User: The target is the KEOPS complex Pcc1-like subunit from an unclassified Methanoregula.

Target sequence: MQIEGTISTTHERAGCVADALRPDNLSSMETRAEGDRVITTISGRQVRSVIATVDDYLMNLAIAEDACSVSPHTAGAGRTRPAGKQEPR

Starting nanobody, numbered sequentially along the chain: QVKLEESGGGLVQAGGSLRLSCAASGSIDSNYAMGWFRQAPGKEREFVADILLSVDFIYYADSVKGRFTIYRDNYKNTVYLQMNSLKPEDTAVYYCNALNHKLDLDYWGQGTQVTVSS

Folding the sequences together gives this model.
């Protein structure tokens, strides 16, 4: 018997996030981007395994989101804020 | 301590629908998954559907996906199982389960009988 659920989240750069997730996906996960959404199907044979997989996925999603949130026009040239630590405000 | 009380079981013809309810009393928080298992005569208890409360992640056994829908009512600490397109092989006692997955401790309801006639 298989257990299956689907998580859908919204991201400004869904394609980037989905691509960042796929190298880490276990065989129990399938991730795709559709428009501004990242959609991941998680499967397993036991409830506790599915719960553990969800926890791992959410951690990796947060990492992927951070990696994909950096503006392309500021990445690499100024990893700090444009004026160092000057916060807008 | 958590107590679970199921209702909504009964006799229904194949192709029909039923809605099960599970009311929880006691301390249920985001560390819980709440859902349903079932046991047919002479068979082992099997998973049906669950909600992981921390993120409202919902998952189903393949045998019921597309026919059954689990959802909850935040105001009443209650989980529902809408069962559509029922088949004779869905005949079982349906048990509500609440699992604290951090403590690896779960609670079971008394069960409610669902009988699907052909």

Expert: All structures and binding effects here are computed rather than measured, so they may be mistaken.

User: My colleague thinks the binder edits S54→N and F57→W weaken binding. Is that so?

Expert: Yes, predicted binding is far weaker. In the binder's CDR2, S54 makes no lasting contact, while F57 lies between the target's strand (G5, T6, I7) and helix (V50, V54). The variant cannot be placed reliably, so neither edit can be singled out.

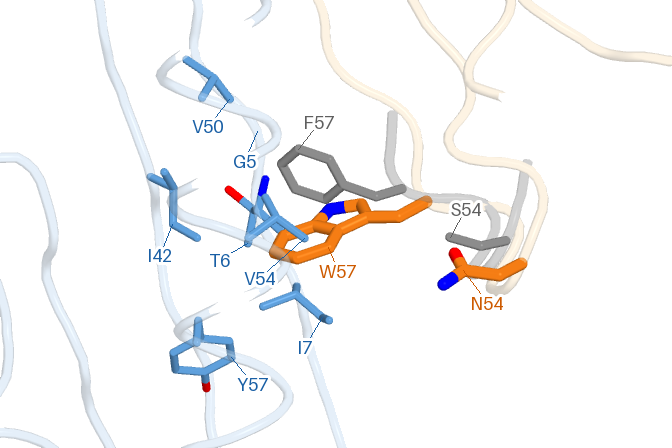
F57→W and S54→N near target G5, I7 and V54, with old side chains gray, new ones orange and target residues blue. Only one of the repeated predictions is pictured each time, with dashes for its possible hydrogen bonds; the discussion ignores those that don't recur across predictions.

User: True or false: Y59→F with L99→I would outperform the starting design.

Expert: True, it is predicted to bind better, and both edits carry forward. F59 in CDR2 keeps the tyrosine's contacts with target I3, V47 and V50 and adds I51. I99 in CDR3 rests against target R48, as leucine does. Shedding a hydroxyl plausibly suits the greasy patch around binder position 59, though either edit could contribute.

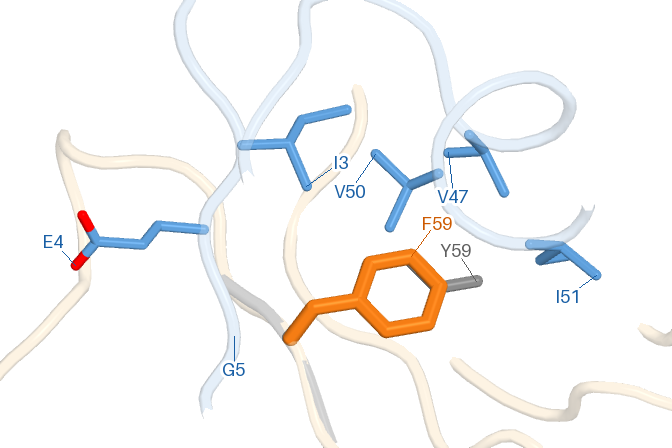
Y59→F beside target I3, V47, V50 and I51.

User: Characterise the binding outcome of F59→W with H101→I.

Expert: Predicted binding is greatly impaired, and no dependable complex emerges. Tryptophan may crowd the space that binder F59 fills. In CDR3, isoleucine also cannot reproduce H101's hydrogen bond to target D55.

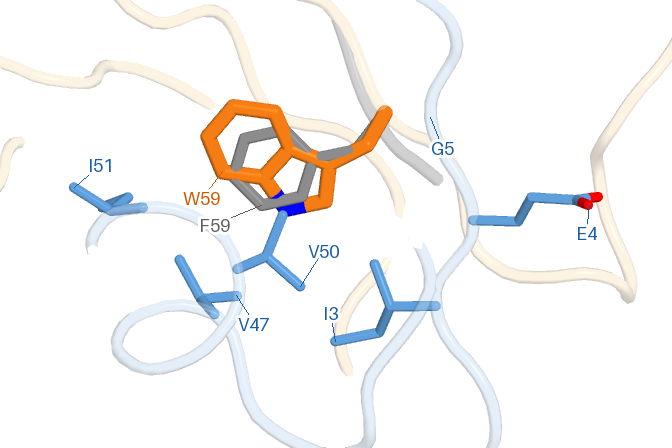
F59→W beside target I3, V47, V50 and I51.

User: Does A33→F with F59→R bind more poorly than the best design so far, as my colleague suspects?

Expert: Yes, far more poorly in the prediction. Binder position 33 in CDR1 only grazes target I51 with either side chain. R59 hydrogen-bonds to the backbone of target V47, and binder I58 gains a backbone bond to target T6, but binder L52 loses target I51 and V54. A charge among nonpolar residues probably costs more than the new bonds repay.

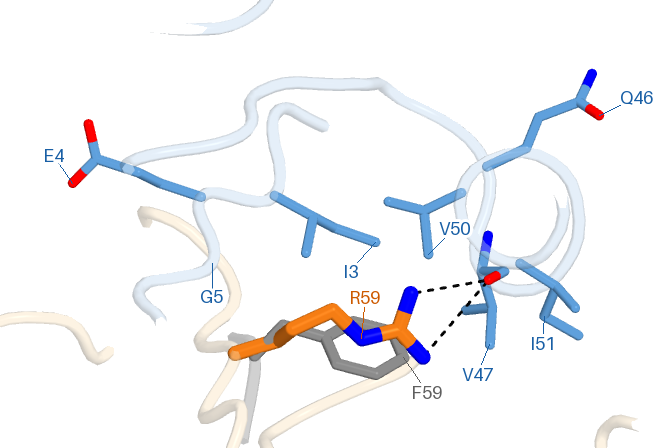
F59→R beside target I3, G5, V47 and V50.

User: True or false: F57→M, F59→W and D104→E together would beat the best design so far.

Expert: False, they are predicted to do far worse, with no trustworthy binding arrangement. Both CDR2 phenylalanines change, as does the CDR3 aspartate that forms a salt bridge with target R48. F59→W recurs from another large loss, which makes it a suspect without isolating it.

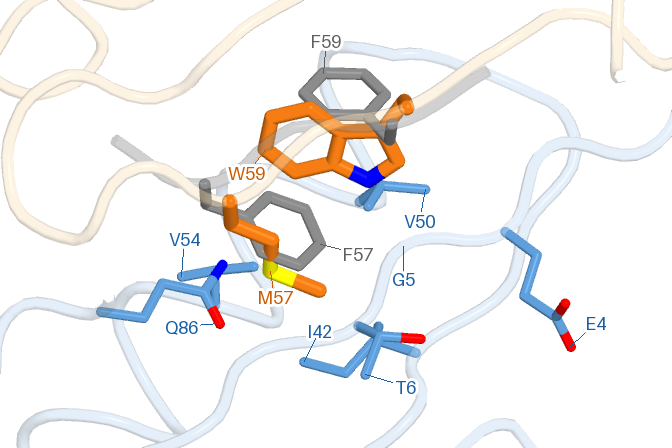
F57→M and F59→W near target G5, T6, V50 and V54.

User: What is the binding outcome of L52→F, F57→W and I58→K?

Expert: Predicted binding improves, and all three CDR2 edits carry forward. F52 keeps leucine's contacts with target I51 and V54. W57 gives up target G5, T6 and V50, retains I7 and V54, and reaches Y57 and L58 farther along the helix. K58, like isoleucine, only brushes the target strand.

Around them, binder F59 trades target V47 and I51 for E4 and G5, framework F37 picks up target V47, and binder V55 loosens from target L58. The larger rings may cover the nonpolar surface better, but the credit belongs to the set.

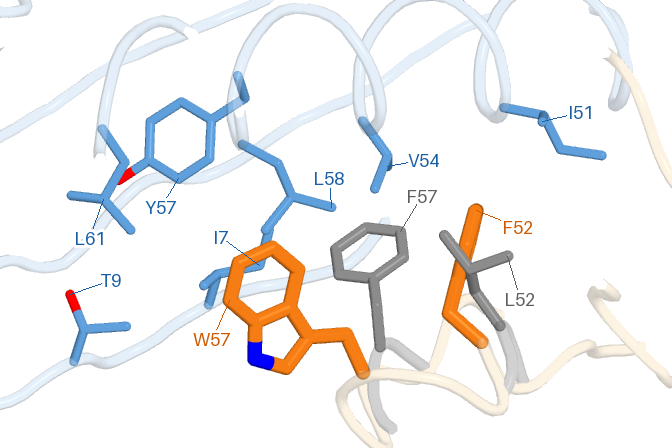
F57→W and L52→F near target I7, I51, V54, Y57 and L58.

User: My colleague expects F52→H, K58→R and F59→S to bind more poorly. Is that true?

Expert: Yes, the predicted loss is large. Binder H52 lets go of the target helix, and S59 merely skims the strand, losing target I42, V50 and V54. Binder W57 slides toward the strand, away from target Y57 and L58. R58 gains a backbone hydrogen bond to target T6, which apparently cannot make up for the lost hydrophobic contact.

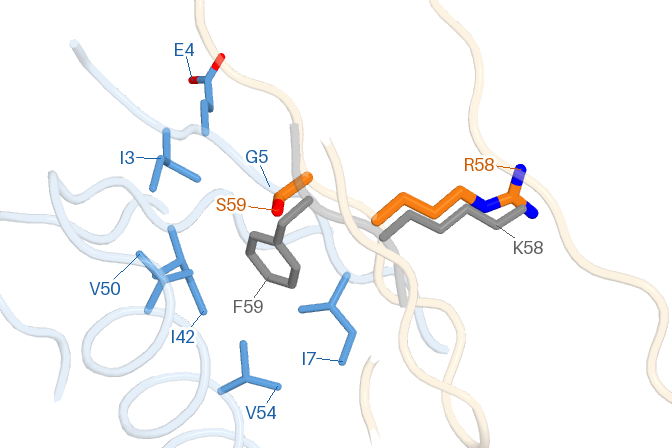
F59→S and K58→R near target I3, E4, G5 and V50.

User: True or false: V55→I with D106→N would outperform the best design so far.

Expert: False, it is expected to fall far short, and its position on the target is uncertain. Binder V55 in CDR2 has only a light contact with target L58, whereas D106 in CDR3 forms a salt bridge with target R48. Losing that charge is a plausible cause, though the bulkier isoleucine may matter too.

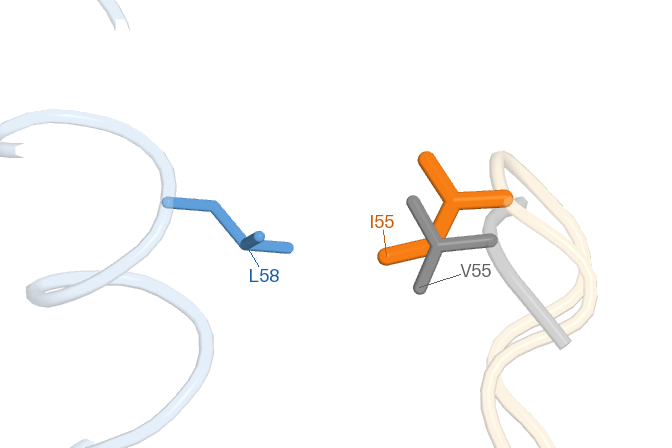
V55→I beside target L58.

User: Characterise the effect of F52→V with H101→W.

Expert: Computed binding is much weaker. Binder V52 keeps target V54 but no longer reaches I51, and W101 keeps target I51 but loses A52. Binder F59 also loses target I42, and binder I99 loses target I51. The thinner coverage of the helix may explain the drop.

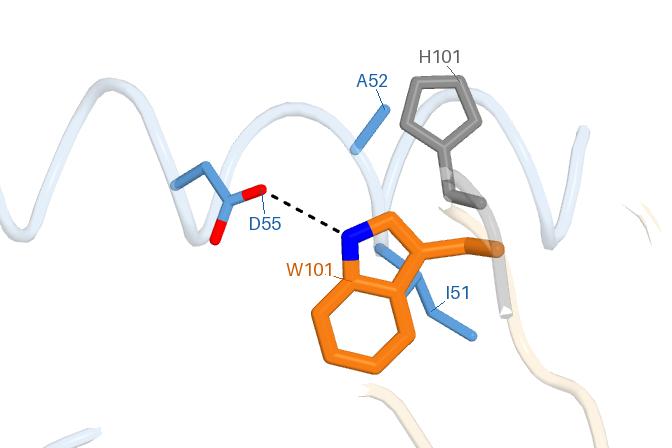
H101→W beside target I51, A52 and D55.

User: Is my colleague right that F52→V, F59→N and H101→I weaken binding?

Expert: Yes, the prediction is far worse and offers no reliable complex. The edits remove three binder rings that lie against the target helix. Asparagine, small and polar, seems a poor match for target I3, I42, V50 and V54, which surround binder F59.

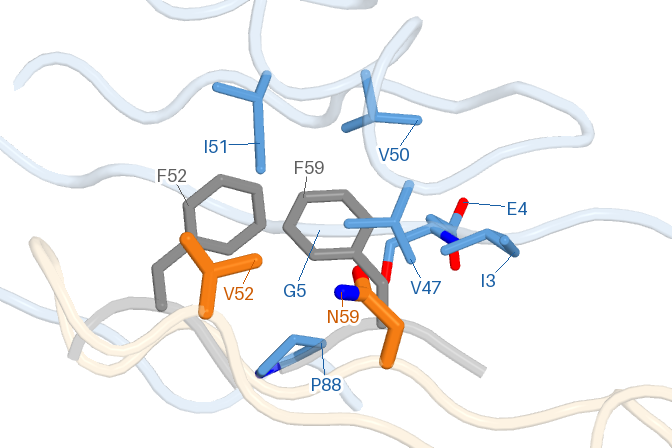
F59→N and F52→V near target I3, V47, V50 and I51.

User: True or false: W57→F with I99→Y would bind better than the best design so far.

Expert: False, it is predicted to bind worse, though the drop is not drastic. Binder F57 returns to target G5 and T6, leaving Y57 and L58, while binder F59 loses target E4 and I42. In CDR3, Y99 adds target R48, and H101 gains a hydrogen bond to target D55 while losing A52. Tryptophan's longer reach may be worth more than these gains.

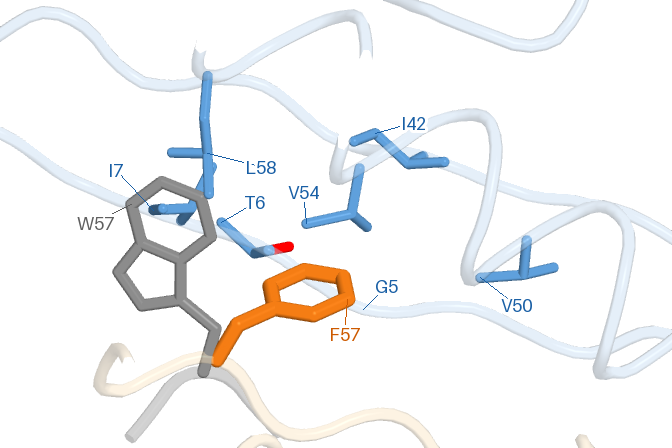
W57→F beside target G5, T6, I7, V54 and L58.

User: How does binding fare with W57→F and F59→Y?

Expert: It is greatly impaired in the prediction, with no settled placement. The previous step also contains W57→F and loses less, which casts suspicion on the hydroxyl at binder position 59. That step has I99→Y too, so the comparison is imperfect.

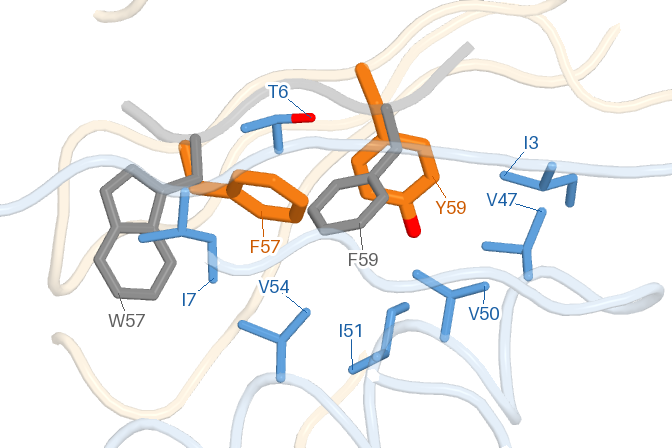
W57→F and F59→Y near target I3, I7, V50 and V54.

User: My colleague believes N100→H with D104→E binds more poorly. Is that the case?

Expert: No, it is predicted to bind more strongly, and both CDR3 edits carry forward. Binder N100 has no steady partner, whereas H100 makes a hydrogen bond to target R48 involving the backbone. E104 only grazes that arginine, giving up the aspartate's salt bridge. Binder I99 gains target V47, and binder H101 exchanges target A52 for contact and a hydrogen bond with D55. The loop may sit better overall, but the edits' shares are unknown.

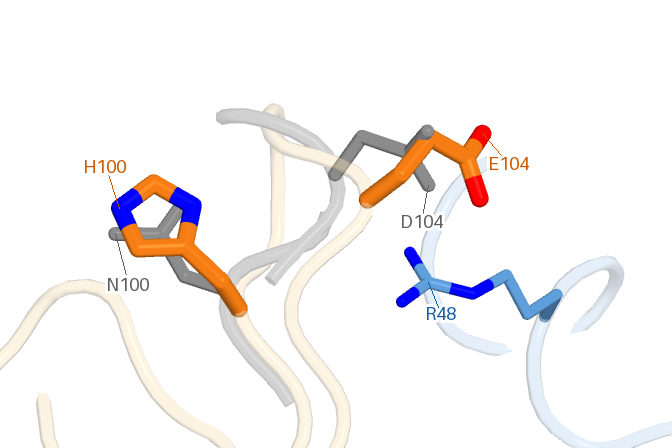
D104→E and N100→H beside target R48.

User: True or false: S54→V with F59→I would outperform the best design so far.

Expert: False, the model puts it far behind and cannot position it with confidence. Binder S54 has no regular contact to lose, while F59 spans the target's strand and helix. Isoleucine is also nonpolar, so the flat ring's shape may matter, although the valine's effect cannot be excluded.

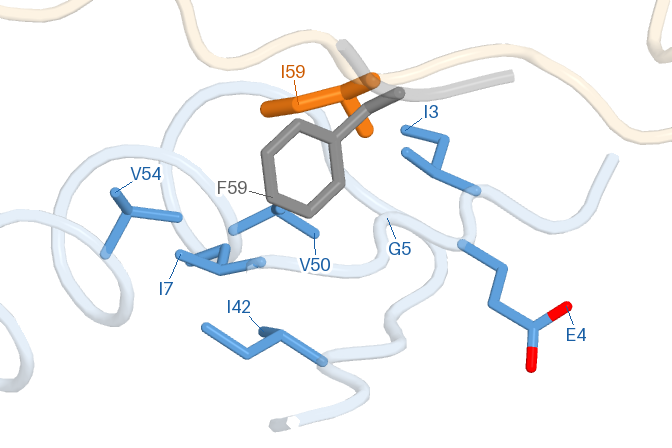
F59→I beside target I3, G5, I42, V50 and V54.

User: Characterise the binding outcome of S54→M, W57→V and H100→D.

Expert: Predicted binding falls sharply. Binder M54 finds no partner, V57 keeps only target I7, and D100 loses the bond to target R48. Binder Y32 and L103 take up target I51, and Y32 bonds to target D55, as binder H101 releases both. Valine is probably too short to bridge strand and helix, and CDR3 is disturbed as well.

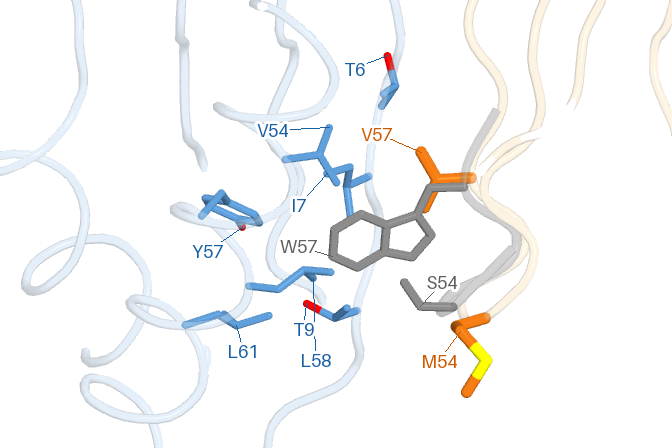
W57→V and S54→M near target I7, V54, Y57 and L58.

User: Would F52→L, W57→F and F59→Y weaken binding, as my colleague thinks?

Expert: Yes, by a wide margin in the prediction. With these starting residues restored, binder L52 loses target I51, F57 misses target Y57 and L58, and Y59 holds only target I3 and V50. Binder F37 also leaves target V47. New CDR3 contacts with target R48 do not appear to compensate, suggesting that the CDR2 rings matter as a group.

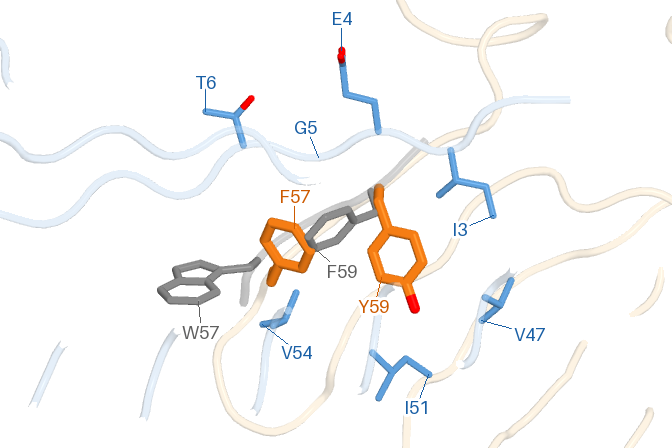
W57→F and F59→Y near target I3, G5, T6 and V54.

User: True or false: F59→Y with H100→N would beat the best design so far.

Expert: False, it is predicted to be far weaker, with no credible bound arrangement. Binder H100's bond to target R48 is at stake, but asparagine there is compatible with a well-defined complex in earlier designs. That points, tentatively, to tyrosine's hydroxyl fitting poorly among the target's nonpolar residues.

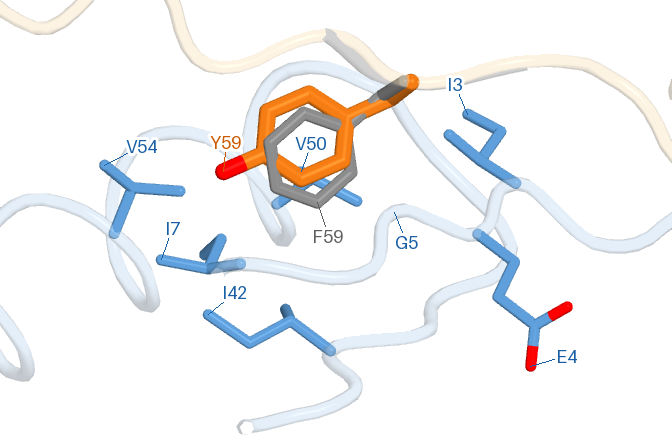
F59→Y laid onto the earlier design's pose, beside target I3, I42, V50 and V54.

User: What happens to binding with F52→Y, W57→Y and F59→Q?

Expert: The predicted impairment is large, and the binder's placement is unresolved. Each edit brings a polar group to a mostly hydrophobic part of the target. Burying such groups without partners is costly, though their separate effects are unknown.

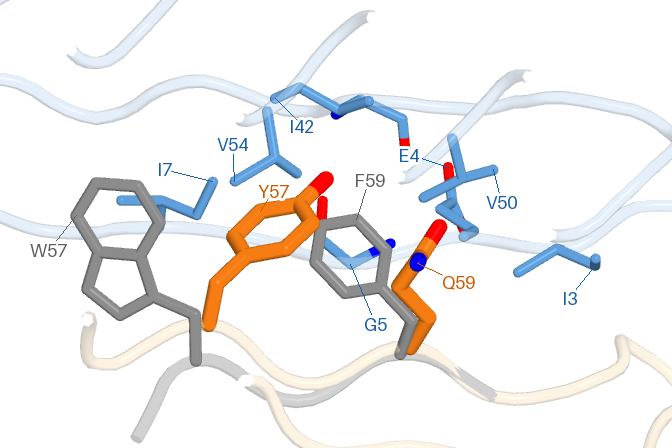
F59→Q and W57→Y laid onto the earlier design's pose, near target I3, I7, V50 and V54.

User: Which design is best overall, and what does this target want from a binder?

Expert: The best combines L52→F, F57→W, I58→K, Y59→F, L99→I, N100→H and D104→E. It is predicted to bind far better than the start, with a confidently modelled interface.

Final sequence: QVKLEESGGGLVQAGGSLRLSCAASGSIDSNYAMGWFRQAPGKEREFVADIFLSVDWKFYADSVKGRFTIYRDNYKNTVYLQMNSLKPEDTAVYYCNAIHHKLELDYWGQGTQVTVSS

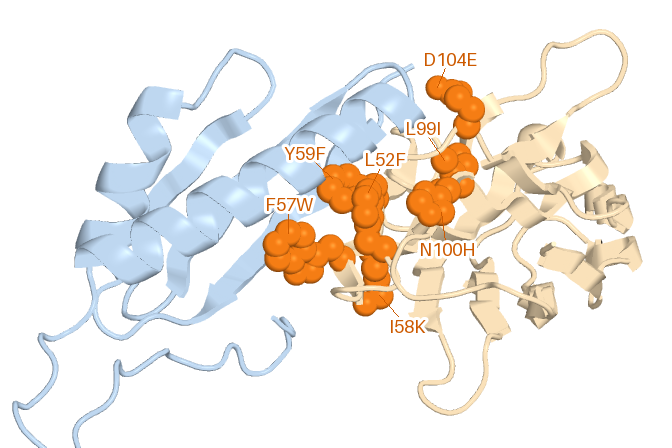
The whole final complex, with the target pale blue, the binder pale orange and side chains that differ from the start as orange spheres.

The predictions favor large, nonpolar aromatic side chains in CDR2. Binder F59 fits between the target's strands (I3, G5, I42) and helix (V50, V54), W57 reaches target I7, V54, Y57 and L58, and F52 covers target I51 and V54. Binder V55, I99, F37 and F47 extend this hydrophobic surface.

Around it, they favor matched polar partners. Binder Y60 and D62 make backbone hydrogen bonds with target E4 and Q2, and binder K65 forms a salt bridge with target E4. In CDR3, H100 and the acidic D106 engage target R48, while H101 and the basic K102 engage target D55.

They disfavor shrinking the CDR2 rings, making them polar or charged, neutralising binder D106, and replacing binder F59, even with tyrosine or tryptophan. Because every step combines edits, these preferences remain inferences from the overall pattern.